# Side-chain replacements in a minibinder for the arginine repressor

Target, the arginine repressor: MTARVARRSVATAAPPPPPRVPGKLERQQAILDLVGGRAIRTQDELVAALRGRGLEVTQATVSRDLRELGLARVAGGEGLRYIAPVPEVEGTAVGRLRGVLREHVRSVEFVDFVGVLRTRPSTAPLVAAAIDGARYEQVAGTVAGDDTVLVIARGSTAAAALRARLQTMLGRRGDAPAPGGIGQEGPR

Starting minibinder: SRNMSREEMDEEIEKLVEFIRETLEKEPGIDLRKLYEDFKQVYDEYPDEFFDELWERLLELEEELAQ

A model of the two together, with the target as the first chain:
Amino acid sequence: MTARVARRSVATAAPPPPPRVPGKLERQQAILDLVGGRAIRTQDELVAALRGRGLEVTQATVSRDLRELGLARVAGGEGLRYIAPVPEVEGTAVGRLRGVLREHVRSVEFVDFVGVLRTRPSTAPLVAAAIDGARYEQVAGTVAGDDTVLVIARGSTAAAALRARLQTMLGRRGDAPAPGGIGQEGPR
Amino acid sequence: SRNMSREEMDEEIEKLVEFIRETLEKEPGIDLRKLYEDFKQVYDEYPDEFFDELWERLLELEEELAQ
Repeated sequence: MTARVARRSVATAAPPPPPRVPGKLERQQAILDLVGGRAIRTQDELVAALRGRGLEVTQATVSRDLRELGLARVAGGEGLRYIAPVPEVEGTAVGRLRGVLREHVRSVEFVDFVGVLRTRPSTAPLVAAAIDGARYEQVAGTVAGDDTVLVIARGSTAAAALRARLQTMLGRRGDAPAPGGIGQEGPR
Repeated sequence: SRNMSREEMDEEIEKLVEFIRETLEKEPGIDLRKLYEDFKQVYDEYPDEFFDELWERLLELEEELAQ
């Protein structure tokens, strides 16, 4: 009966569900994770790795993503492989995080061990992925909405270190002096 | 990671010391050694010399705040 009469989750009597088609942001982050985590030498390897994660992709889409992400093949310890060009840093996840924070994050505030990052609309998943990509042991995890990321620190010392790091990457200071009253300049 | 000038290192240390002062004032019982290790891991591209000097400044800060 179950094979012929569908209920919503199993009852279509259809073949197993196909691999999921990812959104662009999710797909591009997966590409960055794969090329950062292991040697990917060809687009076919990248497509196979993405499909191995259950993501339905075409080579044409991945080729376009590689161009948009600025990924190029460079010489490494095991021959040519894809790496992401880093805009201004030593080609690390930290440089990617700094760029993503500066472009998309409007504020960082910690409430105890929870960091609350306000982002431009629809960019929270990208910001959370960049934080996760930095692989700080001090981060227990992240939760992304549409314009808000929650960063869960593993305690108060982790939270302090993460707060300082994120604020430094944004270029913000928590100690900006309050302006004085009228006539502050030139008292002498 | 080794390309910090003395001037850059001094400036960054002062920024972190002031940040940590605020943290210690809000949470005086915090484990300073664990705090230092978390900073070192989160700032892992900074040279070891930076953290050696930071540690000494943190011990001075802790003694200062205990008075």

All structures and effects came from computational predictions of the interface, and none was confirmed by experiment.

## Candidate 1: F39Y

Binder F39, in helix 2, rested against target A160, A161 and A164. Its replacement with tyrosine was expected to hurt badly. No reliable binding pose emerged, and the starting design remained the running best. In this background, the nonpolar alanine patch may have accommodated a hydroxyl poorly.

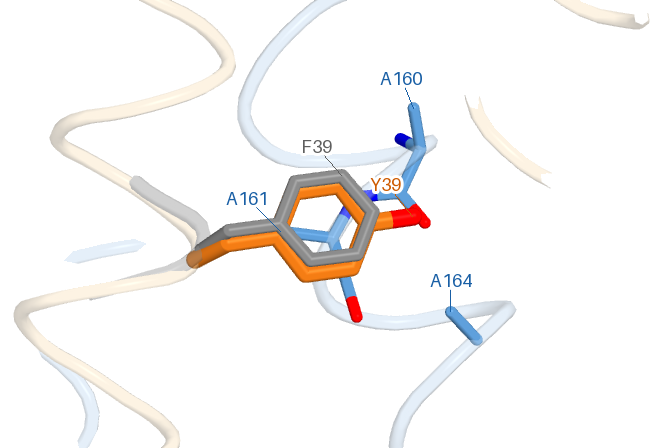
F39Y laid onto the earlier pose beside target A160, A161 and A164, with the old side chain gray, the new one orange and target residues blue. Throughout, dashed lines are the polar contacts of just the one model drawn; some don't hold up in repeat predictions, and the text doesn't count them.

## Candidate 2: E25K

This replacement reversed the charge of binder E25, a helix 1 residue with no consistent target contact. It was expected to hurt. The binder could not be placed with confidence, and the contacts offered no explanation.

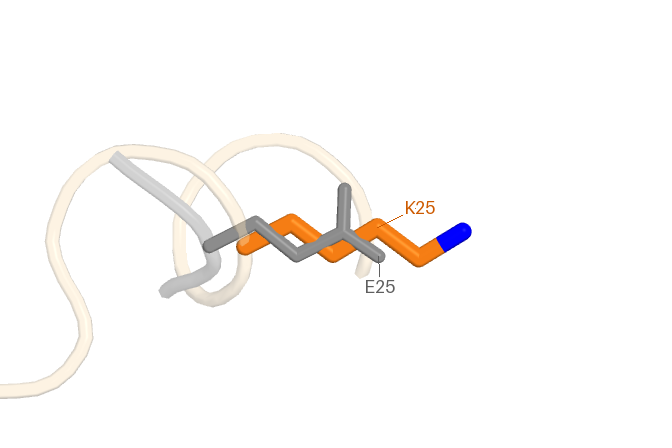
E25K, with no target residue near enough to draw.

## Candidate 3: L35F/D38E

Two helix 2 side chains grew. Binder L35 had touched target T157, while binder D38 had hydrogen-bonded to target Q138, T157 and the backbone of A158. The pair was expected to hurt severely. The predicted pose was uncertain. A longer acid might have misaligned the hydrogen bonds, or the ring might have crowded the site.

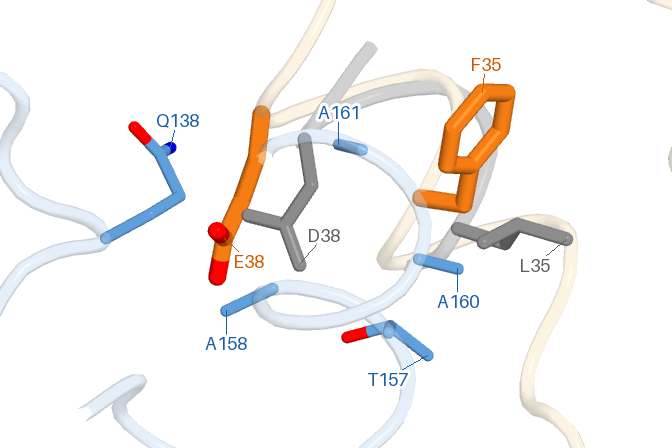
L35F/D38E laid onto the earlier pose, with target Q138, T157, A158, A160 and A161.

## Candidate 4: E45D

Binder E45, in the loop after helix 2, formed a salt bridge with target R165. Shortening it to aspartate was expected to help greatly, and this candidate became the running best. D45 kept the bridge, and binder V42 gained contact with target L162. The shorter acid may have let the end of helix 2 sit more snugly.

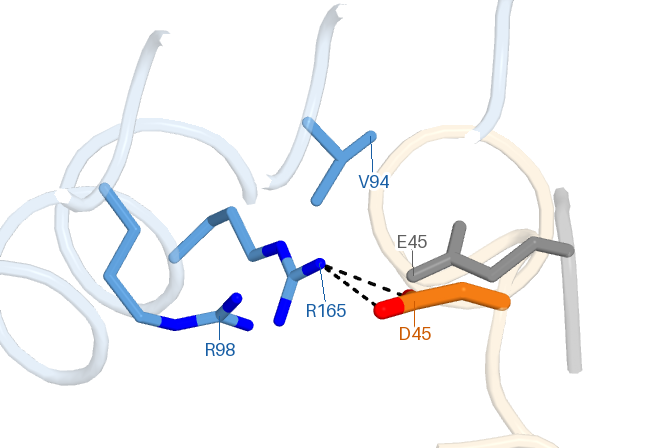
E45D with target V94, R98 and R165.

## Candidate 5: F39Y

With D45 in place, tyrosine again replaced binder F39 over target A160, A161 and A164. The change was expected to hurt substantially. Again there was no trustworthy pose, suggesting that the shorter loop acid had not made the hydroxyl easier to accommodate.

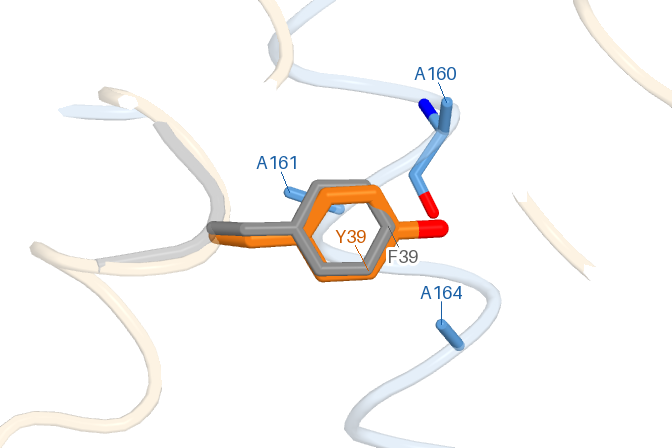
F39Y laid onto the earlier pose, with target A160, A161 and A164.

## Candidate 6: Y36F/Y43F

Two binder tyrosines lost their hydroxyls. Y36, in helix 2, had no lasting target contact. Y43, in the following loop, lay against target R165 and hydrogen-bonded to target T168 and the backbone of A164 and R165. Together the replacements were expected to hurt badly. The binder adopted a different pose, with its F43 against target F113 and its F36 still unengaged. Neither replacement could be blamed individually.

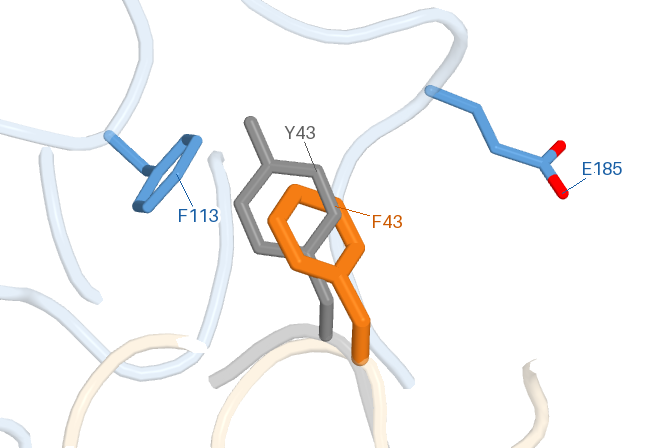
Y43F with target F113 and E185, the old binder laid onto the new pose.

## Candidate 7: I30S

Binder I30, in the loop between helices 1 and 2, leaned on target S156 and T157. Serine here was expected to hurt greatly. S30 held no stable target contact and the pose shifted, suggesting that isoleucine's nonpolar bulk had helped seat this edge of the interface.

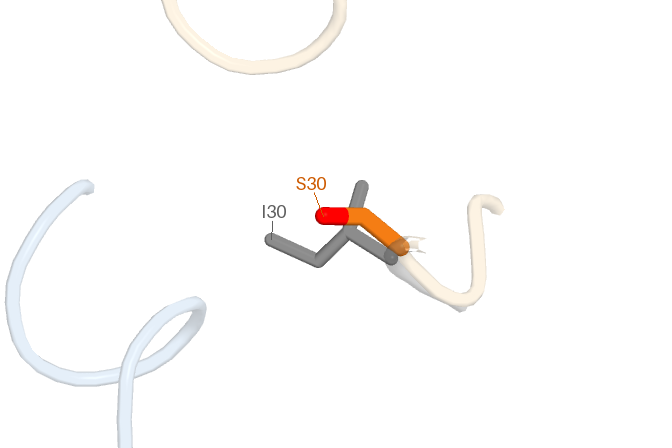
I30S, the old binder laid onto the new pose, with no target residue near enough to draw.

## Candidate 8: Y43I

Isoleucine replaced binder Y43, which had engaged target A164, R165 and T168. This was expected to hurt severely. The prediction gave no dependable pose. A short, branched side chain probably could not supply the ring's reach and flat surface.

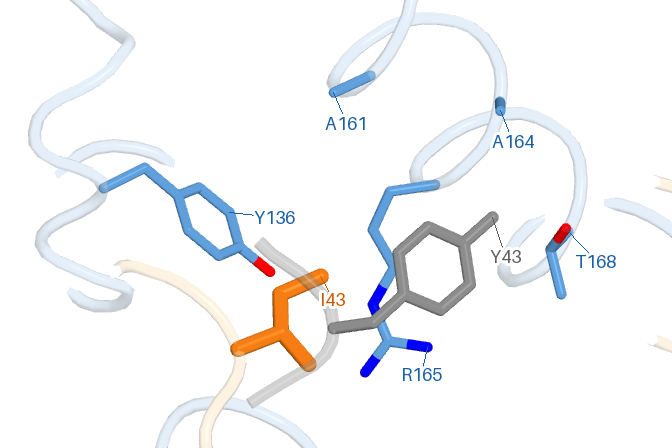
Y43I laid onto the earlier pose, with target Y136, A161, A164, R165 and T168.

## Candidate 9: Y46E

Binder Y46, a loop residue, only grazed target R165 and T168. Glutamate in its place was expected to hurt. E46 found no steady target partner. Binder Q41 and Y43 gained packing against target E137 and A164 respectively, while binder V42 lost target L162. The tyrosine may have helped indirectly by positioning its neighbors.

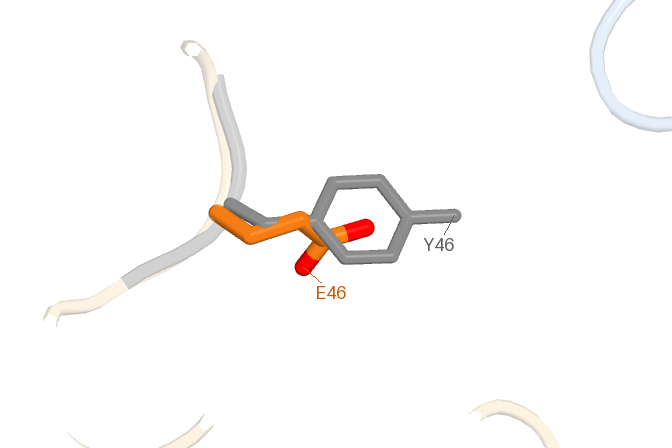
Y46E, the old binder laid onto the new pose, with no target residue close enough to show.

## Candidate 10: D38I

Binder D38, hydrogen-bonded to target Q138, T157 and the A158 backbone, became isoleucine. The replacement was expected to hurt. The binder took another pose, with its I38 against target V111 and V114. Isoleucine's side chain cannot hydrogen-bond, so the original site had probably lost a polar anchor.

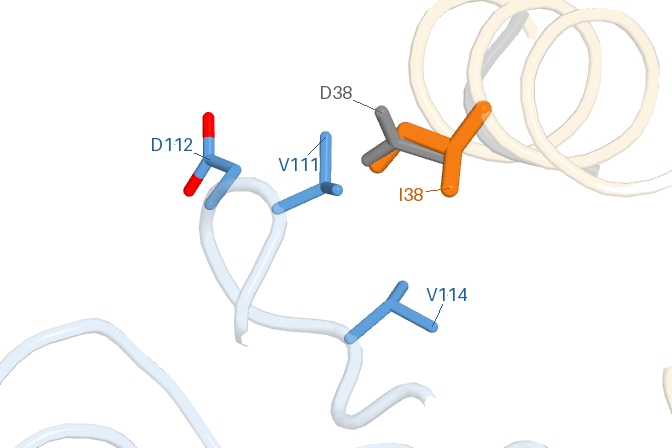
D38I with target V111, D112 and V114, the old binder laid onto the new pose.

## Candidate 11: F50L

Binder F50, in helix 3, made no persistent target contact. Leucine there was expected to help, and it joined D45 in the running best. L50 also stayed off the target. Binder T23 gained contact with target A160, binder F19 lost target A160 and R163, and binder R2 came near the like-charged target R98. Repacking within the binder may have adjusted helix 1, but these mixed changes did not clearly explain the gain.

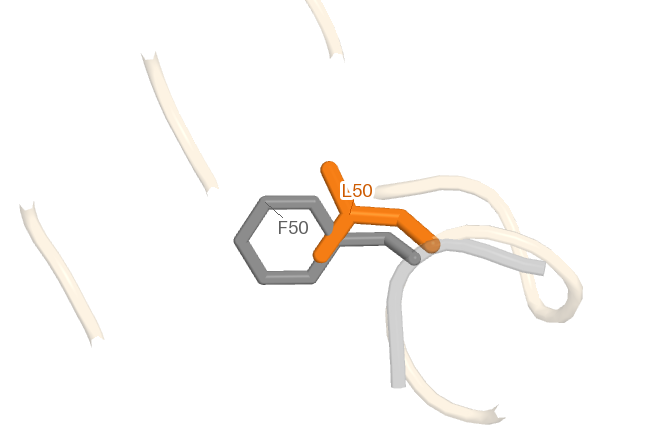
F50L, with no target residue near enough to draw.

## Candidate 12: F39Y

Binder F39, on target A160, A161 and A164, became tyrosine in the E45D/F50L background. This was expected to hurt considerably. Y39 touched all three alanines, but binder T23 lost target A160 and binder I30 lost target S156. Fitting the hydroxyl in may have loosened the neighboring packing.

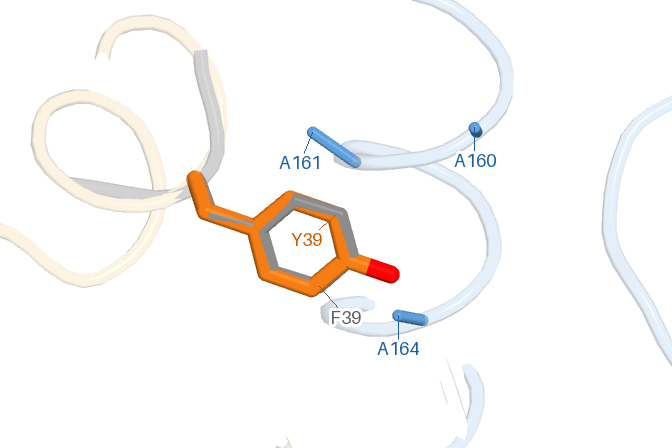
F39Y with target A160, A161 and A164, the old binder laid onto the new pose.

## Candidate 13: D38A/Y43F

These replacements removed the groups that hydrogen-bonded binder D38 to target Q138, T157 and A158, and binder Y43 to target A164, R165 and T168. The combination was expected to hurt badly. No convincing pose was found. Losing the aspartate was a plausible cause, given D38I, although the two effects were not separated.

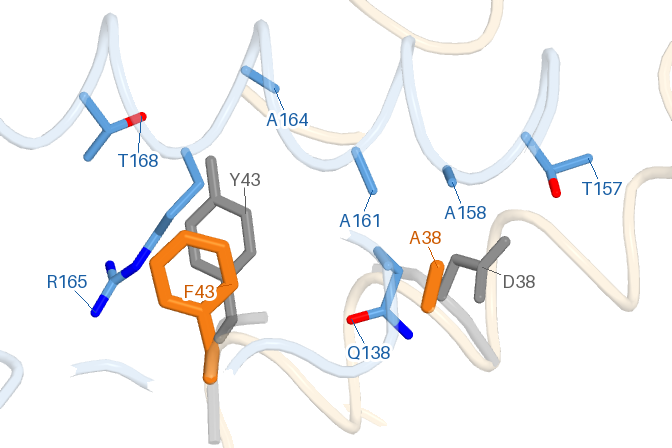
D38A/Y43F laid onto the earlier pose, with target residues including Q138, T157, A158, A164, R165 and T168.

## Candidate 14: F39Y/Y43F

This pair moved a hydroxyl from one binder ring to another. F39 had covered target A160, A161 and A164, and Y43 had hydrogen-bonded to target T168 and the A164 and R165 backbone. The exchange was expected to help, and both replacements entered the running best.

Binder Y39 lay on target A161 and A164, and binder F43 on target A164, R165 and T168. Binder F19 gained target R163 and Q167. Only Y43F distinguished this candidate from candidate 12, so phenylalanine at 43 was favored when Y39 was present. Perhaps a ring freed from its hydrogen bonds let the binder settle around the new hydroxyl.

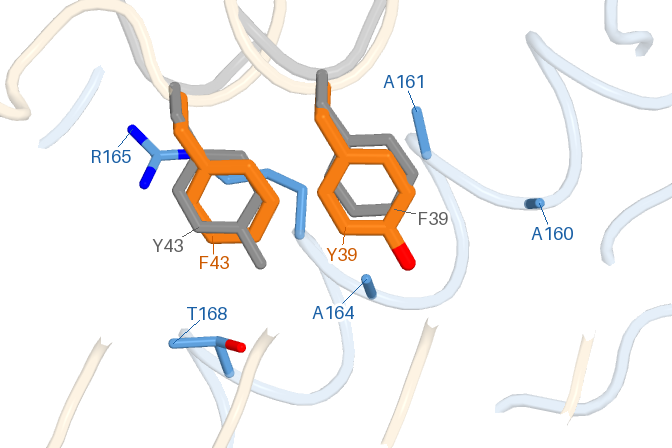
F39Y/Y43F with target A160, A161, A164, R165 and T168.

## Candidate 15: F43D

Aspartate replaced binder F43, whose ring spanned target A164, R165 and T168. It was expected to hurt greatly, and the running best stood. D43 touched target R165 and formed a salt bridge with it, but lost the other two contacts. Binder Y39 gained packing against target A160 and a hydrogen bond to its backbone, while binder F19 lost target R163. The new polar contacts apparently could not make up for the ring.

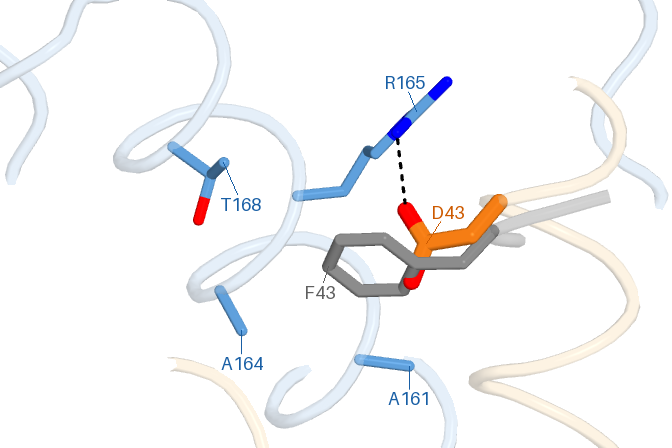
F43D with target A161, A164, R165 and T168.

## The overall best design

Candidate 14 was the overall best. Relative to the start, its replacements, F39Y/Y43F/E45D/F50L, were together expected to help greatly, and its interface was predicted with confidence.

Final sequence: SRNMSREEMDEEIEKLVEFIRETLEKEPGIDLRKLYEDYKQVFDDYPDELFDELWERLLELEEELAQ

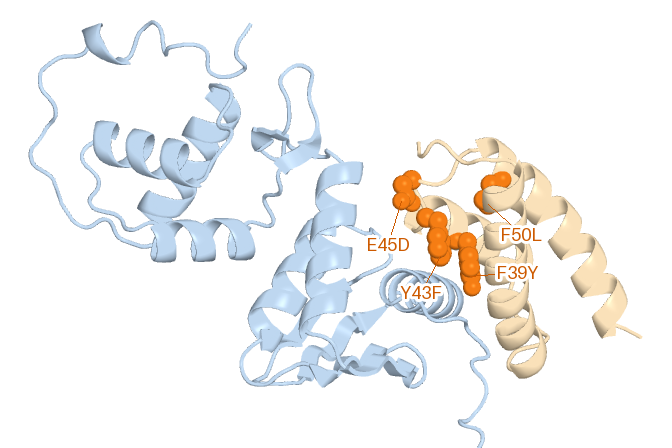
The final complex, with the target pale blue, the binder pale orange and side chains that differ from the start as orange spheres.

## What this target wanted from a binder

The predictions favored nonpolar packing along the target helix from S156 to T168, flanked by two short acids. Binder D38 hydrogen-bonded to target Q138, T157 and A158, while binder D45 paired with target R165 and was preferred over glutamate. Binder I30 supplied bulk at target S156 and T157. Binder F19 and V42 also packed broadly, but were never varied. Away from the interface, leucine was preferred over phenylalanine at binder position 50.

At the center, the predictions favored aromatic rings at binder positions 39 and 43, chosen as a pair: Y39 with F43 did best, and F39 with Y43 came next. They argued against tyrosine at both positions at once, isoleucine or aspartate at 43, serine at 30 and giving up D38. They also disfavored E25K and Y46E, although those binder positions had little or no target contact.